# Designing a nanobody against a bacterial helix-turn-helix domain-containing protein

Target sequence: MESQTAYKLLFTDYPDVVNVEQMCEMLGGICDKTAYRLLKSGKIKSFIVGRRYRIPKLNILEYLDLIEKSTA

Starting nanobody, numbered sequentially rather than by an antibody scheme: EVQLVESGGGLVKPGGSLRLSCAASGFTVSDNSMAWFRQAPGKEREFVSAIFTVGITRYADSVKGRFTISRDNAKNSLYLQMNSLRAEDTAVYYCAAFVRLSYDELRLYWGQGTLVTVSS

Predicted starting complex, target first:
């Protein structure tokens, strides 16, 4: 119970789906070029609406190793 | 067994510095994401800083440029260097660790807290 609450406390000010600028902030202030490389390579999964990336916050948390992984 | 023990808190004047330590046992600090939180009297616990397994560090806006998170693998410890302290930094500071117990289990552990008082 507390582990899931603590994940939310790390990024309380961010919505469930973020834009590239917000992703850069969440990742400690990385530059746009690094963020786009992570998105294009699929290291952080996302989708595109219009011409803009939309990044689920949970995918950023997975990249940071901050969520429980499901057994398949 | 996982344990986190904070130390280094105390009374300091505005503009001063303190270094908080968090000694970890039961896991390796370099293999797990860790963070500092703080809680002022009558307020909710708030994020201060984190260091993630991928090497990324993050800071709350209120402490950026003044606080530095680090770890020492040889001492299995997490640190928070706090510079240019202000009255609003007064709080109990907690060490937290996101410890991976297995592929599908990640658990949050907290230390007991260490009090930092910034007062003239």
């Amino acid at each position: 119970m507390e582990s899931q609450t603590a994940y939310k406390l790390l990024f309380t000010d961010y919505p469930d789906v973020v834009n590239v600028e917000q992703m850069c902030e969440m990742l400690g202030g990385i530059c746009d070029k690094t963020a786009y490389r992570l998105l294009k390579s699929g290291k952080i999964k996302s989708f595109i609406v219009g011409r803009r990336y939309r990044i689920p916050k949970l995918n950023i948390l997975e990249y940071l190793d901050l969520i429980e992984k499901s057994t398949a | 067994e996982v344990q986190l023990v904070e130390s280094g808190g105390g009374l300091v004047k505005p503009g001063g510095s303190l270094r908080l330590s968090c000694a970890a046992s039961g896991f390796t600090v370099s293999d797990n994401s860790m963070a500092w939180f703080r809680q002022a009297p009558g307020k909710e616990r708030e994020f201060v800083s984190a260091i993630f397994t991928v090497g990324i560090t993050r800071y709350a806006d209120s402490v950026k440029g003044r606080f530095t998170i680090s770890r020492d693998n040889a001492k299995n410890s997490l640190y928070l260097q706090m510079n240019s302290l202000r009255a609003e930094d007064t709080a109990v500071y907690y060490c937290a660790a996101f410890v991976r117990l297995s592929y599908d289990e990640l658990r949050l552990y907290w230390g007991q807290g260490t009090l930092v008082t910034v007062s003239s």

Every structure and binding outcome here is a computational prediction, not a measurement.

## Variant 1

Problem: Are R58L, F98V and R100H likely to reinforce the interaction with the target?

Solution: No, they are predicted to undermine it severely. In the starting binder, R58 hydrogen-bonds to the target's L10 backbone, F98 rests against target A6, L10 and L66, and R100 forms a salt bridge with target D65. The variant has no reliable pose, but leucine's side chain cannot hydrogen-bond, valine covers less surface, and histidine is mostly uncharged. Any of these could contribute.

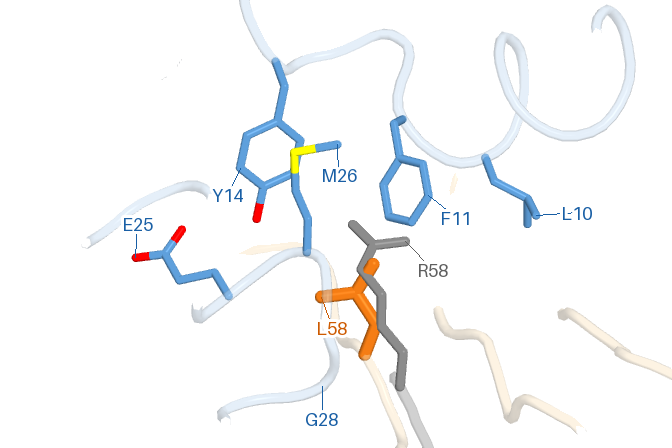
R58L near target L10, F11 and M26, with the old side chain gray, the new one orange and target residues blue. Dashes in these pictures mark polar contacts in a single prediction; only those that persist from model to model count as bonds in the text.

## Variant 2

Problem: Would S33G, A50G and Y103I be expected to raise or lower binding?

Solution: Lower it sharply, most likely. Binder S33 and A50 only graze the target, while Y103 lies against target K69. The variant cannot be placed with confidence, and these modest contacts hardly explain the loss. The glycines may loosen the nanobody's binding surface.

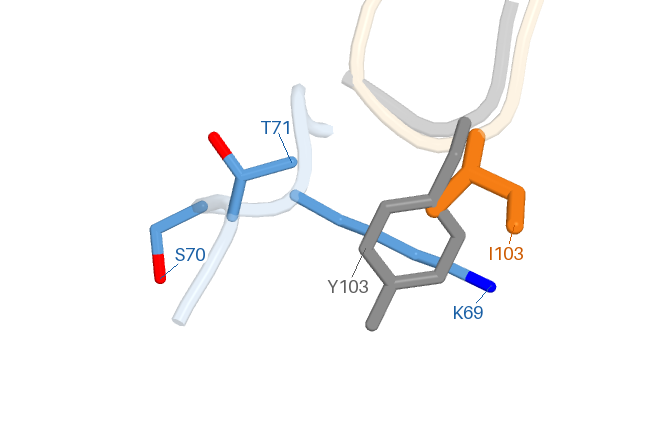
Y103I overlaid on the earlier pose, near target K69, S70 and T71.

## Variant 3

Problem: For T53W, I56L and R100K, indicate the direction of any change in binding.

Solution: Downward: predicted binding deteriorates. Binder T53 sits at the edge of target L64 and D65, I56 meets target L27, and R100 pairs with D65. Tryptophan may be too bulky here, although simultaneous changes and an uncertain pose leave the cause open.

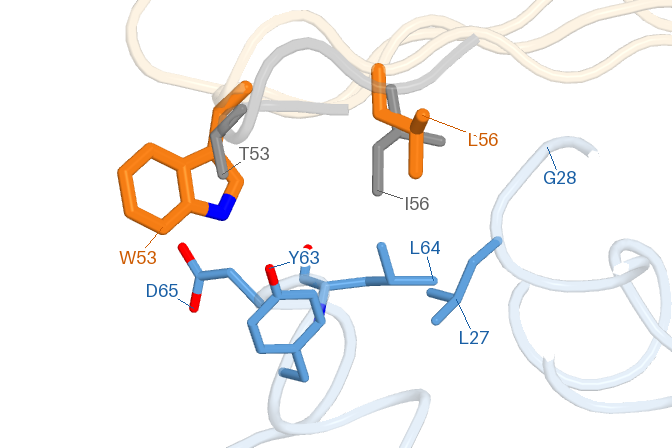
I56L and T53W overlaid on the earlier pose, near target L27, L64 and D65.

## Variant 4

Problem: How should the variant with T57I and D104E rank against the running best, still the starting design?

Solution: Above it in predicted binding, so both changes carry forward. Binder E104 keeps aspartate's contact with target T71 and adds a hydrogen bond, plausibly through its longer reach. Binder position 57 only brushes target G28, before and after. Elsewhere, binder F52 gains contact with target L10, and binder Y103 with target S70. Neither change can be credited alone.

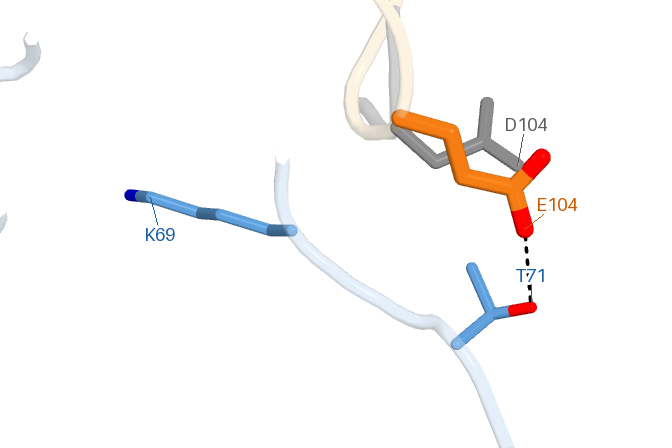
D104E near target K69 and T71.

## Variant 5

Problem: Do F98Y, Y103P and L106D improve complementarity at the interface?

Solution: No, modelled binding worsens. Binder Y98 gains a hydrogen bond to the target's L66 backbone but gives up target A6 and L10. Binder D106 leaves target L66 and I67 for S3, and P103 loses target K69 and S70. Binder E104 also releases target T71. Lost nonpolar packing probably outweighs the new bond.

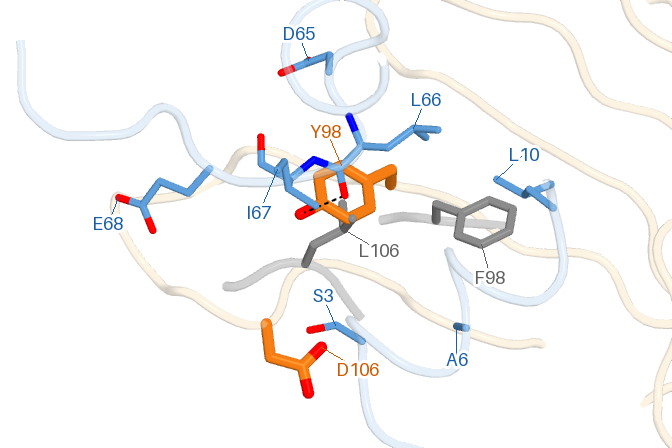
F98Y and L106D near target S3, A6, L10, L66 and I67.

## Variant 6

Problem: Do T53S, I56L and L106I do anything to binding at all?

Solution: Yes, they are predicted to strengthen it greatly, and this becomes the running best. Binder S53 hydrogen-bonds to target D65, which threonine hardly reached. Binder L56 adds target I30 to L27, and I106 adds target D65 to L66 and I67.

Binder S33 and R58 gain hydrogen bonds to the target backbone at L64 and E25, respectively. Some contacts disappear, including binder R100's bond to the target's I67 backbone. Together, these small changes of shape seem to seat the loops more snugly.

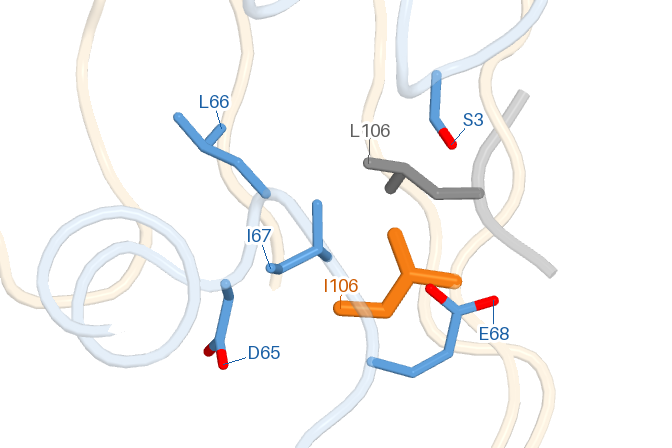
L106I near target D65, L66 and I67.

## Variant 7

Problem: Is the interaction likely to be reinforced by S53K and R58M?

Solution: No, it is expected to be much weakened, and no dependable pose emerges. In the running best, S53 bonds to target D65, and R58 to the target backbone at L10 and E25. Methionine cannot donate those bonds. Lysine complements aspartate's charge but may be too long for serine's space.

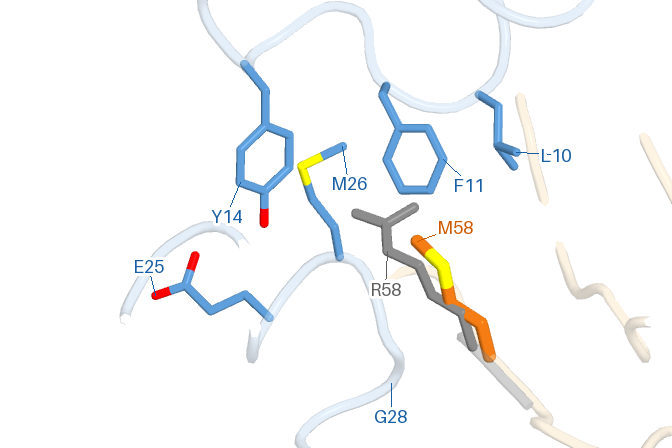
R58M near target L10, F11, E25 and M26.

## Variant 8

Problem: Relative to the running best, would S33L, F98W and I106M be expected to raise or lower binding?

Solution: They are predicted to lower it greatly. Leucine removes the hydroxyl from binder S33, which bonds to the target's L64 backbone. Binder F98 and I106 both lean on target L66, where a wider ring or longer chain might fit poorly. With the pose unresolved, these remain possibilities.

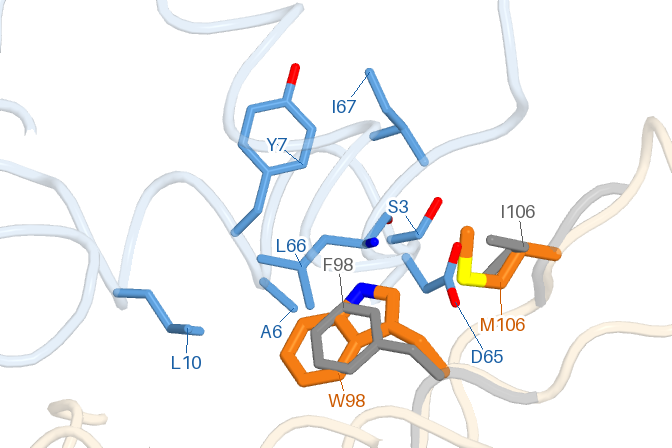
F98W and I106M overlaid on the earlier pose, near target A6, L66 and I67.

## Variant 9

Problem: In which direction, if any, do F52R, V54Y and L56F move binding?

Solution: Steeply downward in the prediction, with no settled pose. Binder F52 nestles among target L10, L64 and L66, an unpromising setting for arginine's charge. Binder V54 meets target Y63, and L56 meets target L27 and I30, so aromatic replacements may crowd these sites.

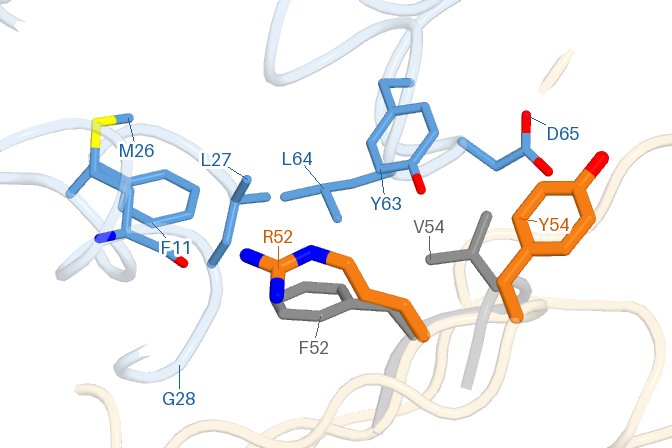
F52R and V54Y overlaid on the earlier pose, near target F11, Y63 and L64.

## Variant 10

Problem: How should the variant with A50Y, R100H and L108Q rank against the running best?

Solution: Far below it in expected binding. Binder A50 lies near target L10, perhaps without room for tyrosine. Histidine would probably forfeit R100's salt bridge to target D65, and glutamine puts a polar group where L108 touches target E2, S3 and A6. No trustworthy pose distinguishes these explanations.

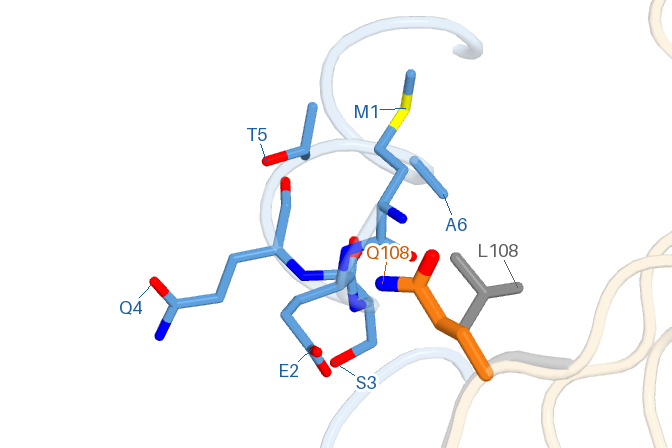
L108Q overlaid on the earlier pose, near target E2, S3 and A6.

## Variant 11

Problem: Do S53T, L56I and I57T improve the fit to the target?

Solution: No, predicted binding worsens greatly. With the starting residues restored, binder position 53 loses its hydrogen bond to target D65, position 56 loses target I30, and position 57 remains peripheral. Binder R58 also loses its bond to target E25. Since E104 and I106 remain, these CDR2 positions appear to matter as a group, down to a methyl group or branch point.

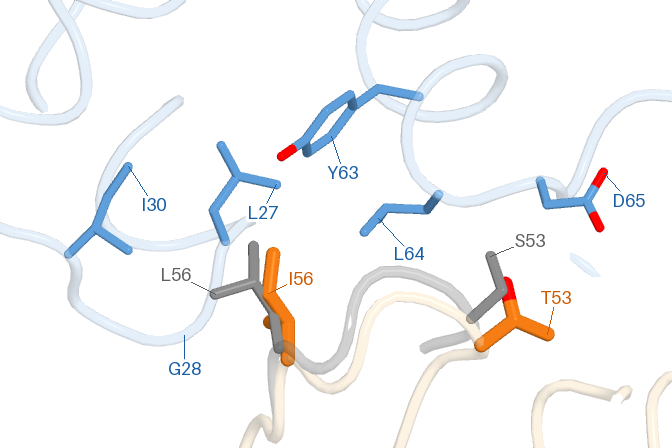
L56I and S53T near target L27, I30 and D65.

## Variant 12

Problem: Do R100K, E104Y and L108V have any effect on binding?

Solution: Yes, they strengthen computed binding, and all join the running best. Binder K100 preserves the salt bridge with target D65 and also packs against it. Binder Y104 lies against target T71, whereas E104 by now only skimmed target E68. The smaller V108 retains target A6 but drops E2 and S3.

The added packing may offset these losses, along with those of binder R58's bond to target E25 and binder Y103's contact with target K69. R100K also appeared in variant 3, a reminder that a group's outcome is no verdict on each member.

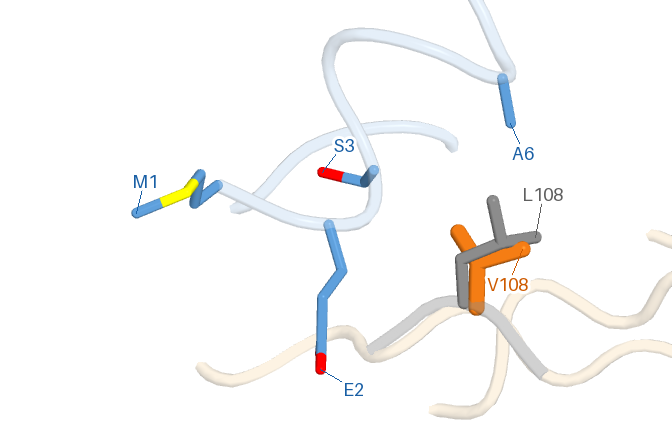
L108V near target E2, S3 and A6.

## Variant 13

Problem: Are V54W and Y104S likely to reinforce the interaction?

Solution: No, they are predicted to undermine it badly, and the nanobody shifts. Binder W54 trades target Y63 for L64, I67 and E68, while S104 trades target T71 for a backbone-to-backbone bond with S3. Binder S33 loses its bond to target L64, and F52 leaves target L64 and L66 for Y7 and F11. The new contacts apparently cannot replace the original seating.

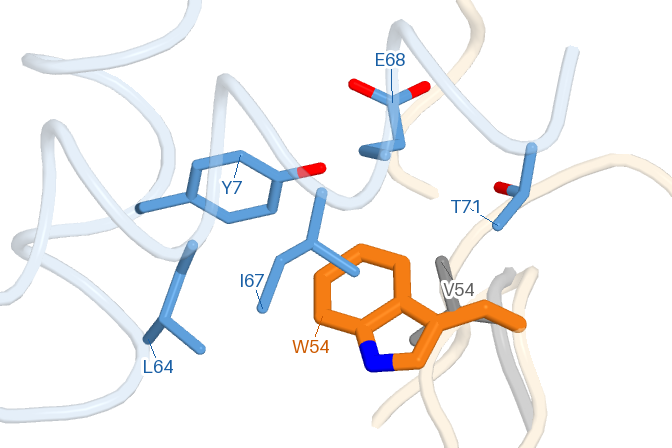
V54W near target L64, I67 and E68, with the old binder overlaid on the new pose.

## Variant 14

Problem: Would S33D and I57F be expected to raise or lower binding?

Solution: Lower it greatly, most likely. In a displaced pose, binder D33 lacks serine's bond to the target's L64 backbone and sits near the similarly negative target E68. Binder F57 finds no lasting contact where isoleucine grazed target L27 and G28, and S53 loses target D65. Aspartate's charge and inability to donate a hydrogen bond are plausible causes.

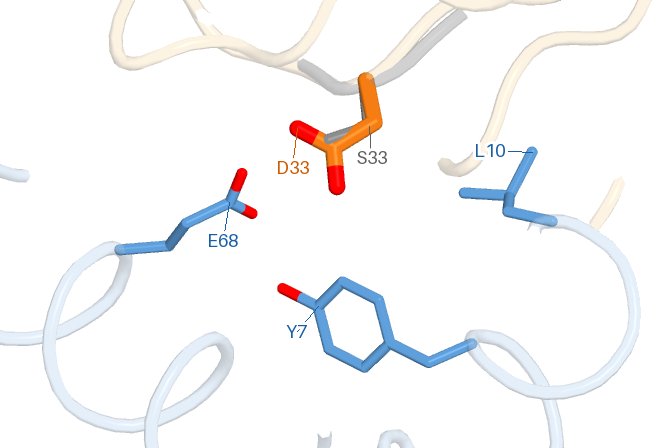
S33D near target Y7, L10 and E68, with the old binder overlaid on the new pose.

## Variant 15

Problem: For R58Y, F98H and I106N, indicate the direction of any change in binding.

Solution: Downward: predicted binding deteriorates sharply, leaving no clear pose. Binder F98 covers target A6, L10 and L66, and I106 runs along target D65 to E68. Polar replacements probably suit the nonpolar side chains there poorly. Tyrosine may also miss R58's bond to the target's L10 backbone.

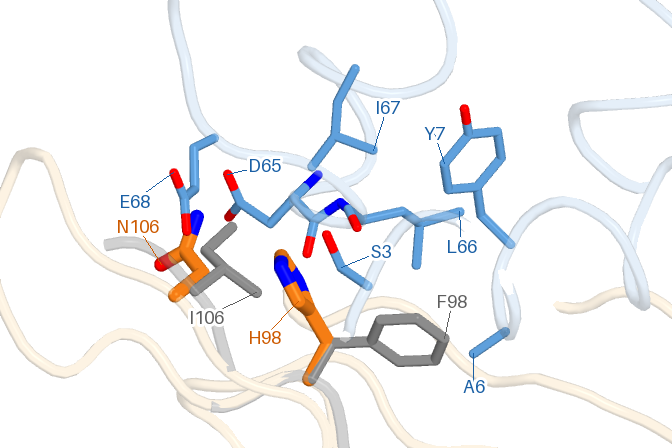
F98H and I106N overlaid on the earlier pose, near target A6, L66 and I67.

## Variant 16

Problem: Do S33D and F52L improve complementarity with the target?

Solution: No, modelled binding is much worse, and the pose moves. Binder L52 only brushes the target, where phenylalanine pressed against target L10, L64 and L66. Binder D33 again approaches target E68, and S53 again loses target D65. The resemblance to variant 14 implicates S33D, though it is never tested alone.

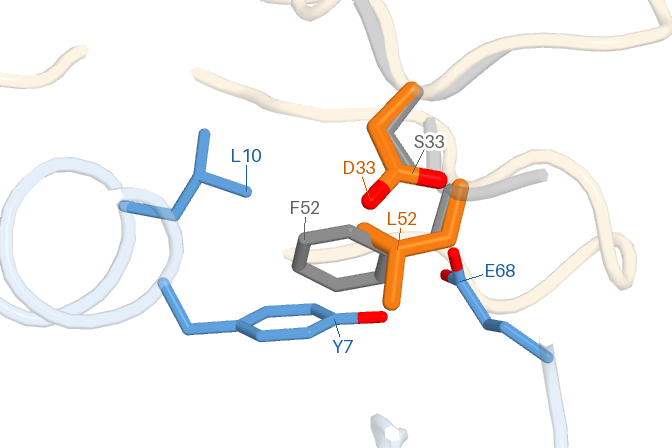
F52L and S33D near target Y7, L10 and E68, with the old binder overlaid on the new pose.

## What this target wants

The overall best is variant 12, predicted to bind far better than the start. It carries T53S, I56L, T57I, R100K, D104Y, L106I and L108V.

Final sequence: EVQLVESGGGLVKPGGSLRLSCAASGFTVSDNSMAWFRQAPGKEREFVSAIFSVGLIRYADSVKGRFTISRDNAKNSLYLQMNSLRAEDTAVYYCAAFVKLSYYEIRVYWGQGTLVTVSS

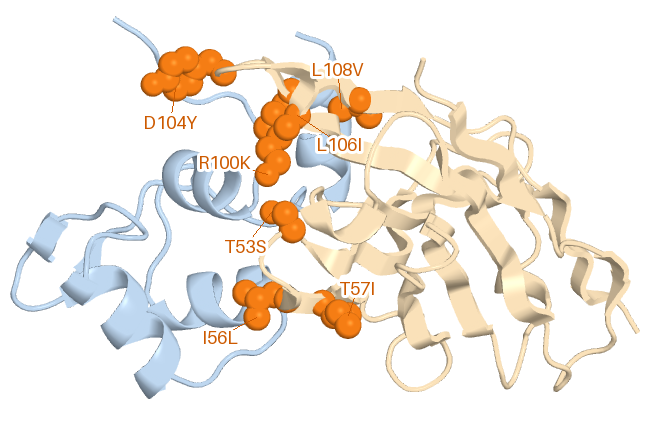
The final complex, with the target pale blue, the binder pale orange and changed side chains as orange spheres.

The predictions favor nonpolar cover for target A6, L9, L10, L64, L66 and I67, supplied by binder F37, F47, F52, F98, I106, V108 and W110. Around this core, binder V54 meets target Y63, L56 meets target L27 and I30, and Y104 meets target T71.

They also favor well-placed polar groups on the binder: small serines at 33 and 53 for the target's L64 backbone and D65, arginine at 58 for the target's L10 backbone, and a positive charge at 100 for target D65.

Because changes came in groups, the warnings are tentative. The predictions disfavor bulky replacements at binder positions 33, 53 and 54, a negative charge at 33, polar residues at 106, and giving up F52, R58 or F98.